# Mutating an antibody Fv against an ATP synthase subunit domain

The target is an ATP synthase F1 complex delta/epsilon subunit N-terminal domain-containing protein from the Parcubacteria group.

Target sequence: MMKLQVISLKGLEFDGKISSLNLKTTAGEITVLDNHRPLITRLAKGQAVVIKENGEKMSFEIGLGFLEVSERNQATILASQSKLF

Starting Fv, numbered sequentially along each chain: VH: QVQLVQSGAEVKKPGASVKVSCKASGYTPKYAAVSWVRQAPGQGIEWMGWIITRFGETNYAQKVQGRVTMTTDRSTSTAYMDLRSLRSDDTAVYYCARTDLLVSRRSSGSTGMEVWGQGTTVTVSS VL: DVVMTQSPLSLPVTLGQPASISCRSSQSLLDSKGNNYLNWFQQRPGQSPRRLIYKASYRSSGVPDRFSGSGSGTDFTLKISRVEAEDVGFYYCMQNLFEVFTFGGGTKVEIK

Every structure and binding outcome here is computed, not measured.

## Heavy-chain Y31Q/R54E

Heavy-chain Tyr31 rests against target Ile7 and Thr76 and hydrogen-bonds to target Glu68, which also pairs with heavy-chain Arg54. What's the verdict on Y31Q/R54E?

Unfavourable, with far weaker predicted binding. No reliable pose emerges, but a glutamate beside target Glu68 plausibly turns attraction into repulsion. The starting Fv remains the working design.

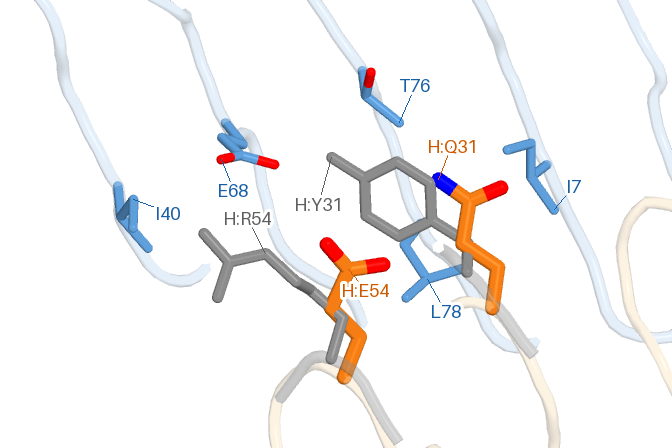
Heavy-chain Y31Q/R54E near target Ile7, Glu68 and Thr76, with old side chains gray, new ones orange and target residues blue. Here and below, any dashes link polar atoms that lie close in one sampled model; some don't hold up in repeat predictions, and the text doesn't count them.

## Heavy-chain Y31F, light-chain D31E

Heavy-chain Tyr31 hydrogen-bonds to target Glu68, and light-chain Asp31 forms a salt bridge with target Lys10. Is the binder improved by these conservative mutations?

It appears not; predicted binding worsens. Phenylalanine keeps the packing but lacks the hydroxyl, and the longer glutamate finds no stable partner. Either polar loss could be responsible.

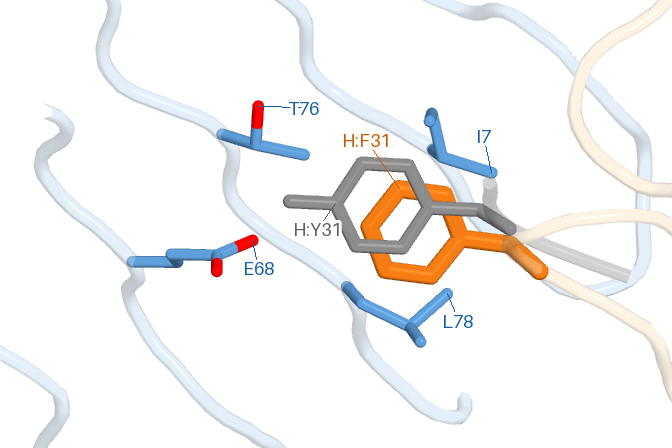
Heavy-chain Y31F near target Ile7, Glu68, Thr76 and Leu78.

## Heavy-chain L101Y, light-chain F101L

Both original residues touch target Leu9, and heavy-chain Leu101 also meets target Ile7. If built, would this design beat the working design?

Probably not; it is predicted to fall short. Its placement is uncertain, though exchanging aliphatic and aromatic shapes may spoil the fit around target Leu9.

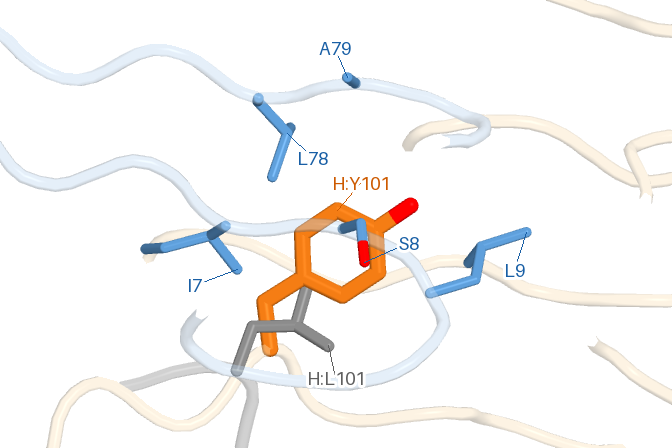
Heavy-chain L101Y near target Ile7 and Leu9.

## Heavy-chain K30V/R54Q/L102V

Heavy-chain Lys30 and Arg54 form salt bridges with target Glu68, while heavy-chain Leu102 touches target Gln5 and Ile7. Does binding get worse or better?

Far worse, the prediction says. With no dependable pose, we can only suspect the loss of positive charge near target Glu68, or valine's shorter reach at heavy-chain 102.

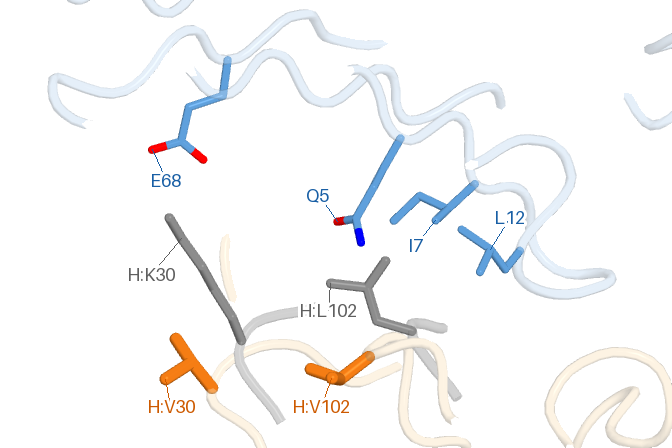
Heavy-chain K30V/L102V overlaid on the earlier pose, near target Gln5, Ile7 and Glu68.

## Heavy-chain I52S, light-chain S32T/Y37R

Heavy-chain Ile52 contacts target Leu9 and Leu78. Light-chain Ser32 hydrogen-bonds to the target's Phe85 backbone, and light-chain Tyr37 lies against target Lys10. What's the verdict?

Strongly unfavourable for predicted binding, and the pose is unresolved. Serine probably gives up hydrophobic contact, and arginine may repel the lysine.

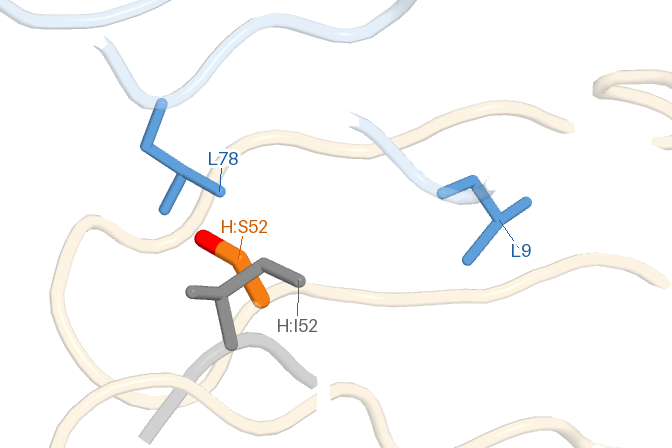
Heavy-chain I52S near target Leu9 and Leu78.

## Light-chain D31L/S32L

Light-chain Asp31 pairs with target Lys10, and light-chain Ser32 bonds to the target's Phe85 backbone. Do leucines improve the binder?

It appears not; modelled binding worsens sharply. The geometry is uncertain, but leucine side chains can make neither polar interaction, which may explain the drop.

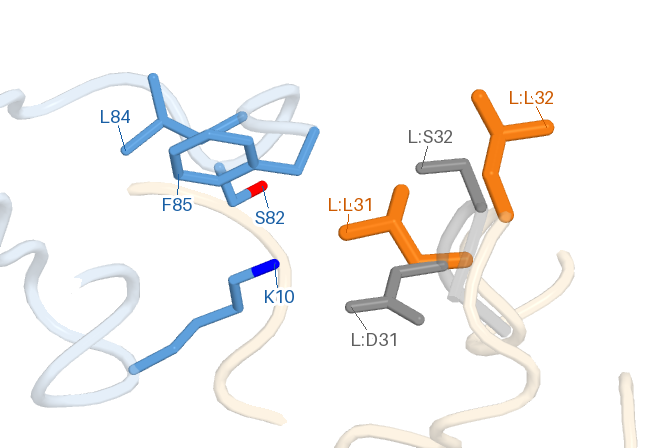
Light-chain D31L/S32L overlaid on the earlier pose, near target Lys10 and Phe85.

## Heavy-chain K30N/R105K, light-chain S32F

Heavy-chain Lys30 pairs with target Glu68, heavy-chain Arg105 grazes target Leu12 and Asp15, and light-chain Ser32 bonds to target Phe85. Would this design come out ahead?

Probably not; weaker binding is expected. Lost polar contacts could be the cause, but there is no trustworthy pose to check.

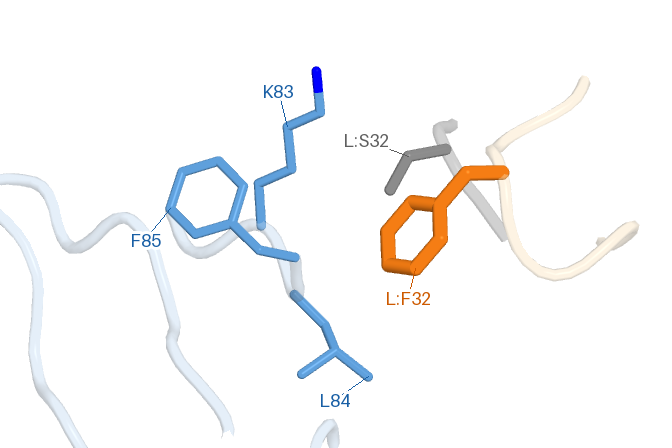
Light-chain S32F near target Lys83, Leu84 and Phe85.

## Heavy-chain E57L, light-chain L97E

Heavy-chain Glu57 forms a salt bridge with target Arg42 and touches target Phe66; light-chain Leu97 lies against target Lys10. Does binding get worse or better?

Better, by prediction. The new leucine settles against target Leu64 and Ser80, and the new glutamate forms a salt bridge with target Lys10. Each seems to suit its surroundings, though their effects cannot be separated. Both mutations enter the working design.

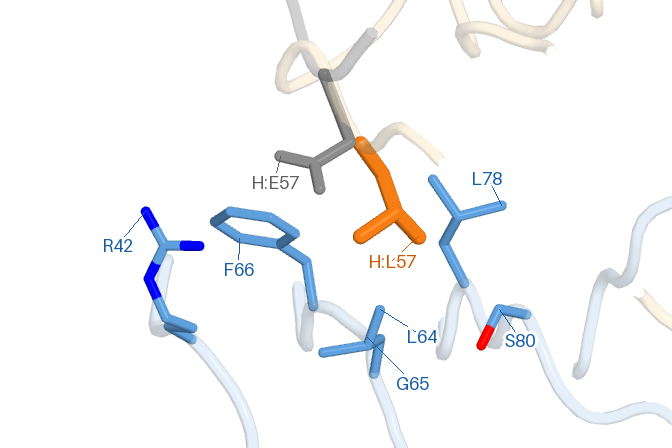
Heavy-chain E57L near target Arg42, Leu64, Phe66 and Ser80.

## Heavy-chain R54K, light-chain Y37N

Heavy-chain Arg54 pairs with target Glu68, and light-chain Tyr37 touches target Lys10. What's the verdict here?

Neutral: predicted binding is about the same. Lysine keeps the salt bridge and asparagine keeps the packing, which probably explains the tie. Neither mutation is carried forward.

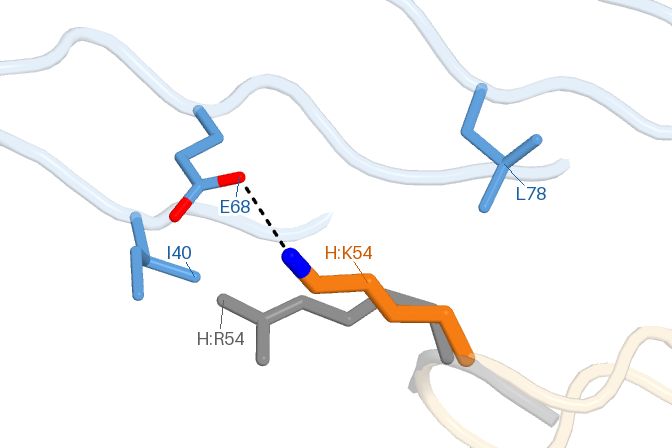
Heavy-chain R54K near target Ile40, Glu68 and Leu78.

## Heavy-chain R54K/L57V, light-chain Y37N

Now repeat those mutations and also shorten heavy-chain Leu57, which touches target Leu64 and Ser80. Is the binder improved?

It appears not; computed binding worsens. Valine trades those neighbours for target Phe66, and light-chain Asn37 only brushes target Lys10. L57V alone separates this design from the previous one, suggesting that leucine's shape and reach matter.

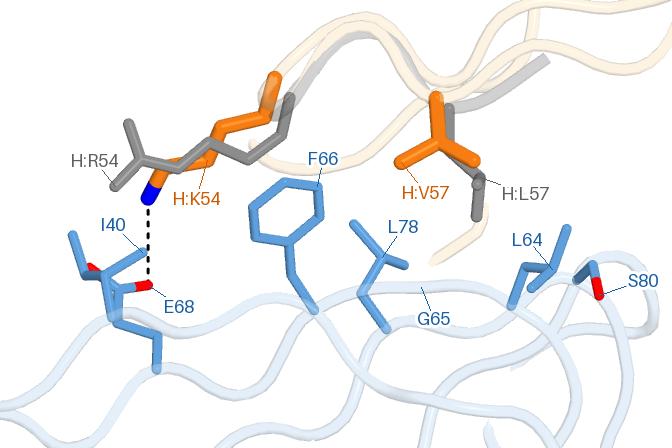
Heavy-chain R54K/L57V near target Leu64, Phe66, Glu68 and Ser80.

## Heavy-chain I52M/R54Y/V103T

In the heavy chain, Ile52 touches target Leu9 and Leu78, Arg54 pairs with target Glu68, and Val103 has no lasting target contact. Would this design beat the working design?

Most likely, yes; predicted binding improves. Methionine adds contact with target Ser8 and Ala79, tyrosine lies against and hydrogen-bonds to target Glu68, and threonine stays unengaged. Broader packing may outweigh the loss of the salt bridges and heavy-chain Tyr31's hydrogen bond to that glutamate. All three mutations join the working design, with no way to apportion credit.

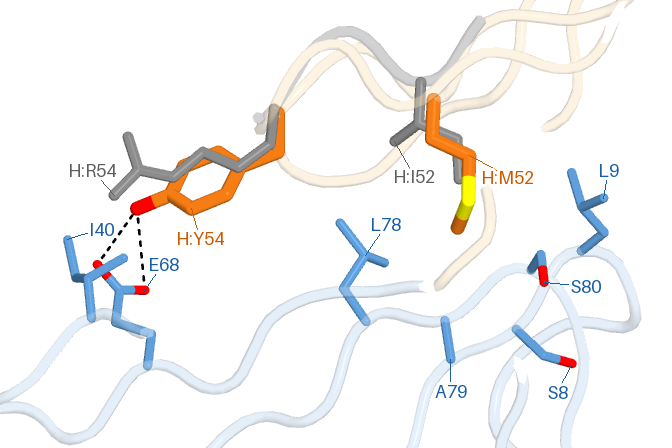
Heavy-chain I52M/R54Y near target Ser8, Leu9, Glu68, Leu78 and Ala79.

## Heavy-chain Y54E/F55L, light-chain E97H

Heavy-chain Tyr54 bonds to target Glu68, heavy-chain Phe55 covers target Ile40, Phe66, Glu68 and Leu78, and light-chain Glu97 pairs with target Lys10. Worse or better?

Far worse, as modelled. Both heavy-chain positions lose target Glu68, leucine also loses target Ile40, and histidine hydrogen-bonds to the lysine without a salt bridge. Poorer charge matching and thinner packing probably combine.

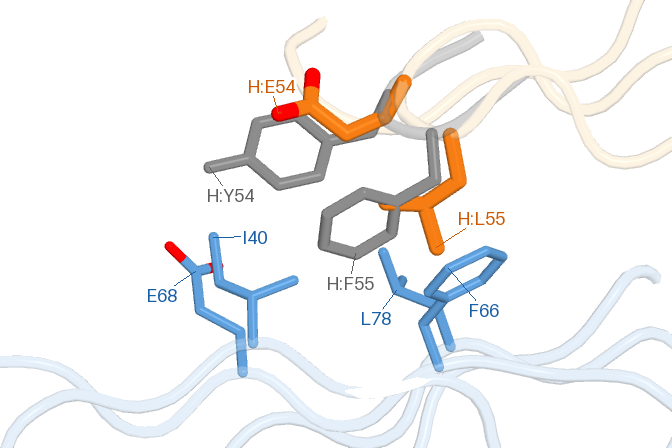
Heavy-chain Y54E/F55L near target Ile40, Phe66, Glu68 and Leu78.

## Heavy-chain L101W, light-chain S32N/Y37G

Heavy-chain Leu101 touches target Ile7 and Leu9 and shares a backbone hydrogen bond with target Leu12. Light-chain Ser32 skims target Leu84, and light-chain Tyr37 meets target Lys10. What's the verdict?

Unfavourable, with much weaker predicted binding. Tryptophan and asparagine find new hydrogen bonds, but glycine loses the lysine and the pose shifts, taking heavy-chain Met52 off target Ser8 and Leu9. The bulky tryptophan may gain its contacts at its neighbours' expense.

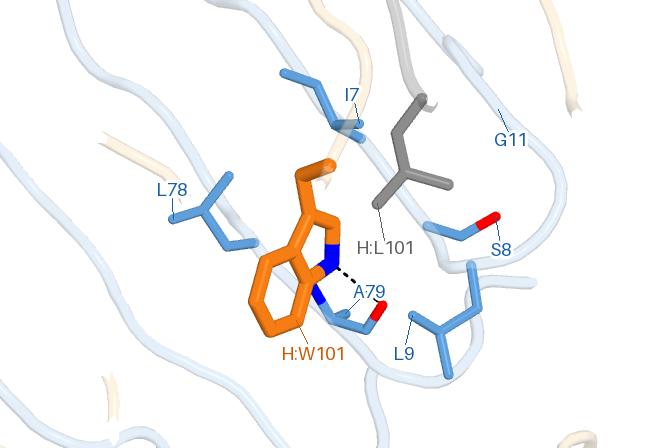
Heavy-chain L101W near target Ile7, Ser8, Leu9 and Ala79.

## Heavy-chain L57F, light-chain D31T/F98Y

Heavy-chain Leu57 contacts target Leu64 and Ser80, light-chain Asp31 now only grazes target Lys10, and light-chain Phe98 has no consistent target partner. Is the binder improved?

Apparently not; predicted binding weakens. The new phenylalanine also reaches target Gly65, Phe66 and Ala79, while the light-chain positions remain peripheral. These contacts don't explain the decline.

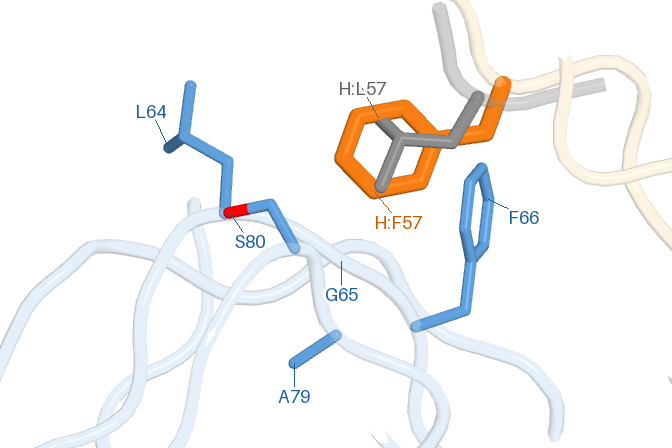
Heavy-chain L57F near target Leu64, Phe66 and Ser80.

## Heavy-chain W50F/F55G, light-chain Y37D

Heavy-chain Trp50 touches target Leu9 and Ser80, heavy-chain Phe55 covers the patch around target Phe66, and light-chain Tyr37 meets target Lys10. Would this design do better?

Probably not; it is expected to fall short. Heavy-chain Phe50 keeps its partners and aspartate gains a salt bridge to the lysine, but glycine leaves the patch nearly bare, the likeliest cost.

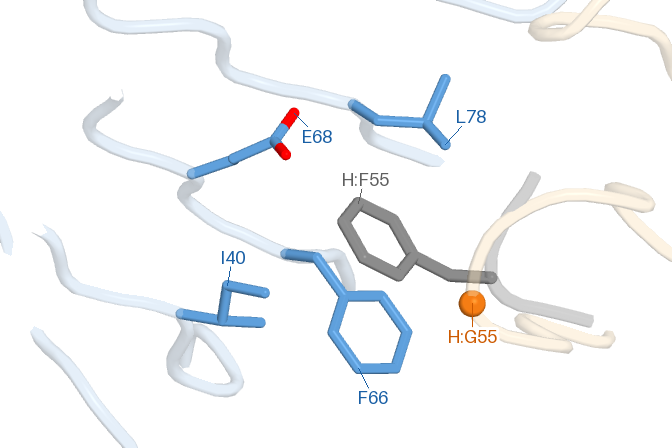
Heavy-chain F55G near target Ile40, Phe66 and Leu78.

## Heavy-chain Y31F/L101A/T111S

In the heavy chain, Tyr31 touches target Ile7, Thr76 and Leu78, Leu101 engages target Ile7, Leu9 and Leu12, and Thr111 now lacks a stable contact. Does binding get worse or better?

Much worse, the prediction suggests. Phenylalanine preserves its packing, but alanine and serine hardly reach the target. Losing the leucine's packing and backbone hydrogen bond probably matters most, though no design isolates it.

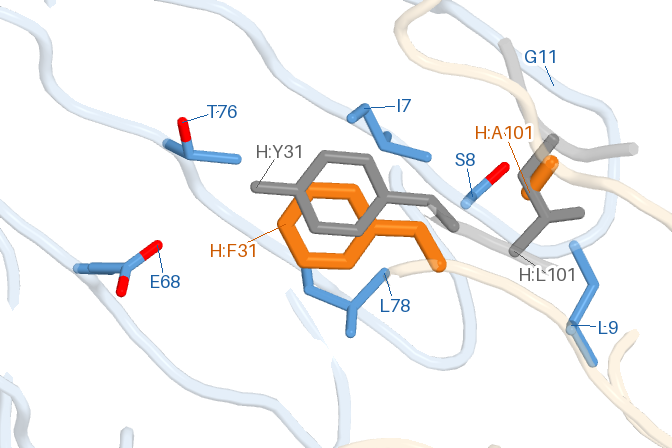
Heavy-chain Y31F/L101A near target Ile7, Leu9, Thr76 and Leu78.

## Light-chain Y37A/E97L/F98L

Light-chain Tyr37 and Glu97 both hold target Lys10, while light-chain Phe98 is unengaged. What's the verdict?

Unfavourable, with weaker computed binding. Alanine loses contact, light-chain Leu97 offers the lysine only a backbone hydrogen bond, and light-chain Leu98 merely brushes the target. The lysine probably misses its charged partner.

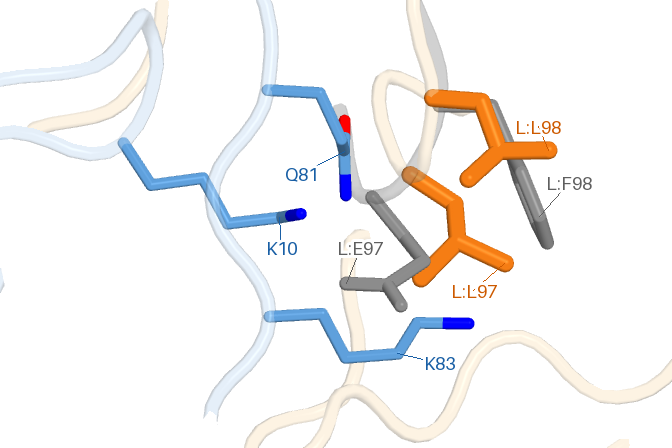
Light-chain E97L/F98L near target Lys10 and Gln81.

## Heavy-chain M52F/L102V

Heavy-chain Met52 spans target Ser8, Leu9, Leu78 and Ala79, and heavy-chain Leu102 touches target Ile7 and Leu12. Do these mutations improve the binder?

It appears not; modelled binding worsens. Phenylalanine exchanges target Ser8 for Ser80, and valine loses target Leu12. Both remain hydrophobic, so shape is the likely problem.

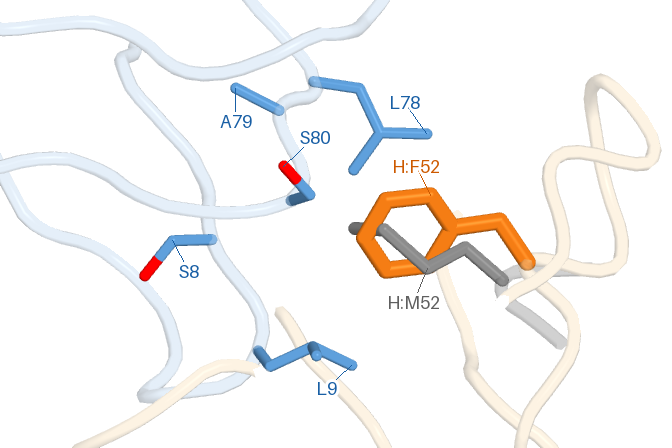
Heavy-chain M52F near target Ser8, Leu9, Leu78 and Ser80.

## Heavy-chain I52M/R54Y/E57L/V103T, light-chain L97E

These mutations make up the best design, which is predicted to bind far better than the starting Fv. Its interface is modelled with moderate confidence.

Final sequence: VH: QVQLVQSGAEVKKPGASVKVSCKASGYTPKYAAVSWVRQAPGQGIEWMGWIMTYFGLTNYAQKVQGRVTMTTDRSTSTAYMDLRSLRSDDTAVYYCARTDLLTSRRSSGSTGMEVWGQGTTVTVSS VL: DVVMTQSPLSLPVTLGQPASISCRSSQSLLDSKGNNYLNWFQQRPGQSPRRLIYKASYRSSGVPDRFSGSGSGTDFTLKISRVEAEDVGFYYCMQNEFEVFTFGGGTKVEIK

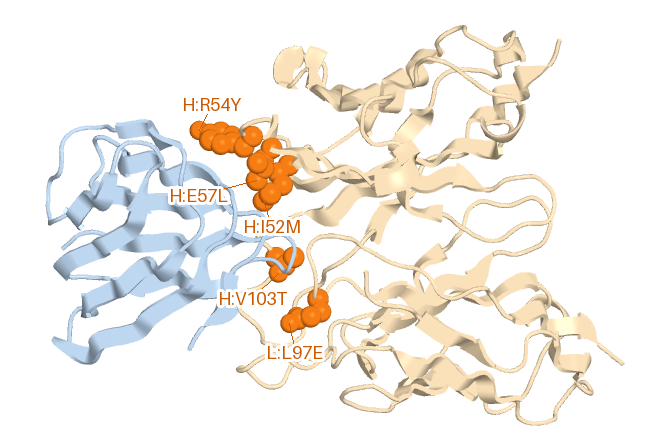
The whole final complex, with the target pale blue, the binder pale orange and side chains that differ from the start as orange spheres.

So what does this target want? The predictions favour closely fitted hydrophobic side chains over its strands. Heavy-chain Tyr31, Leu101 and Leu102 surround target Ile7, while heavy-chain Trp50 and a flexible Met52 join light-chain Phe101 at target Leu9. An aromatic heavy-chain Phe55 covers target Ile40, Phe66 and Leu78, and heavy-chain Leu57 reaches target Leu64.

They also favour partners for the target's charges: an acidic light-chain residue 97 for target Lys10, and a hydrogen-bonding tyrosine or a basic residue at heavy-chain 54 for target Glu68.

The warnings are inferences, since mutations came in groups. The predictions argue against glutamate at heavy-chain 54, shrinking heavy-chain 55, 57 or 102, and making heavy-chain 101 much larger or smaller than leucine.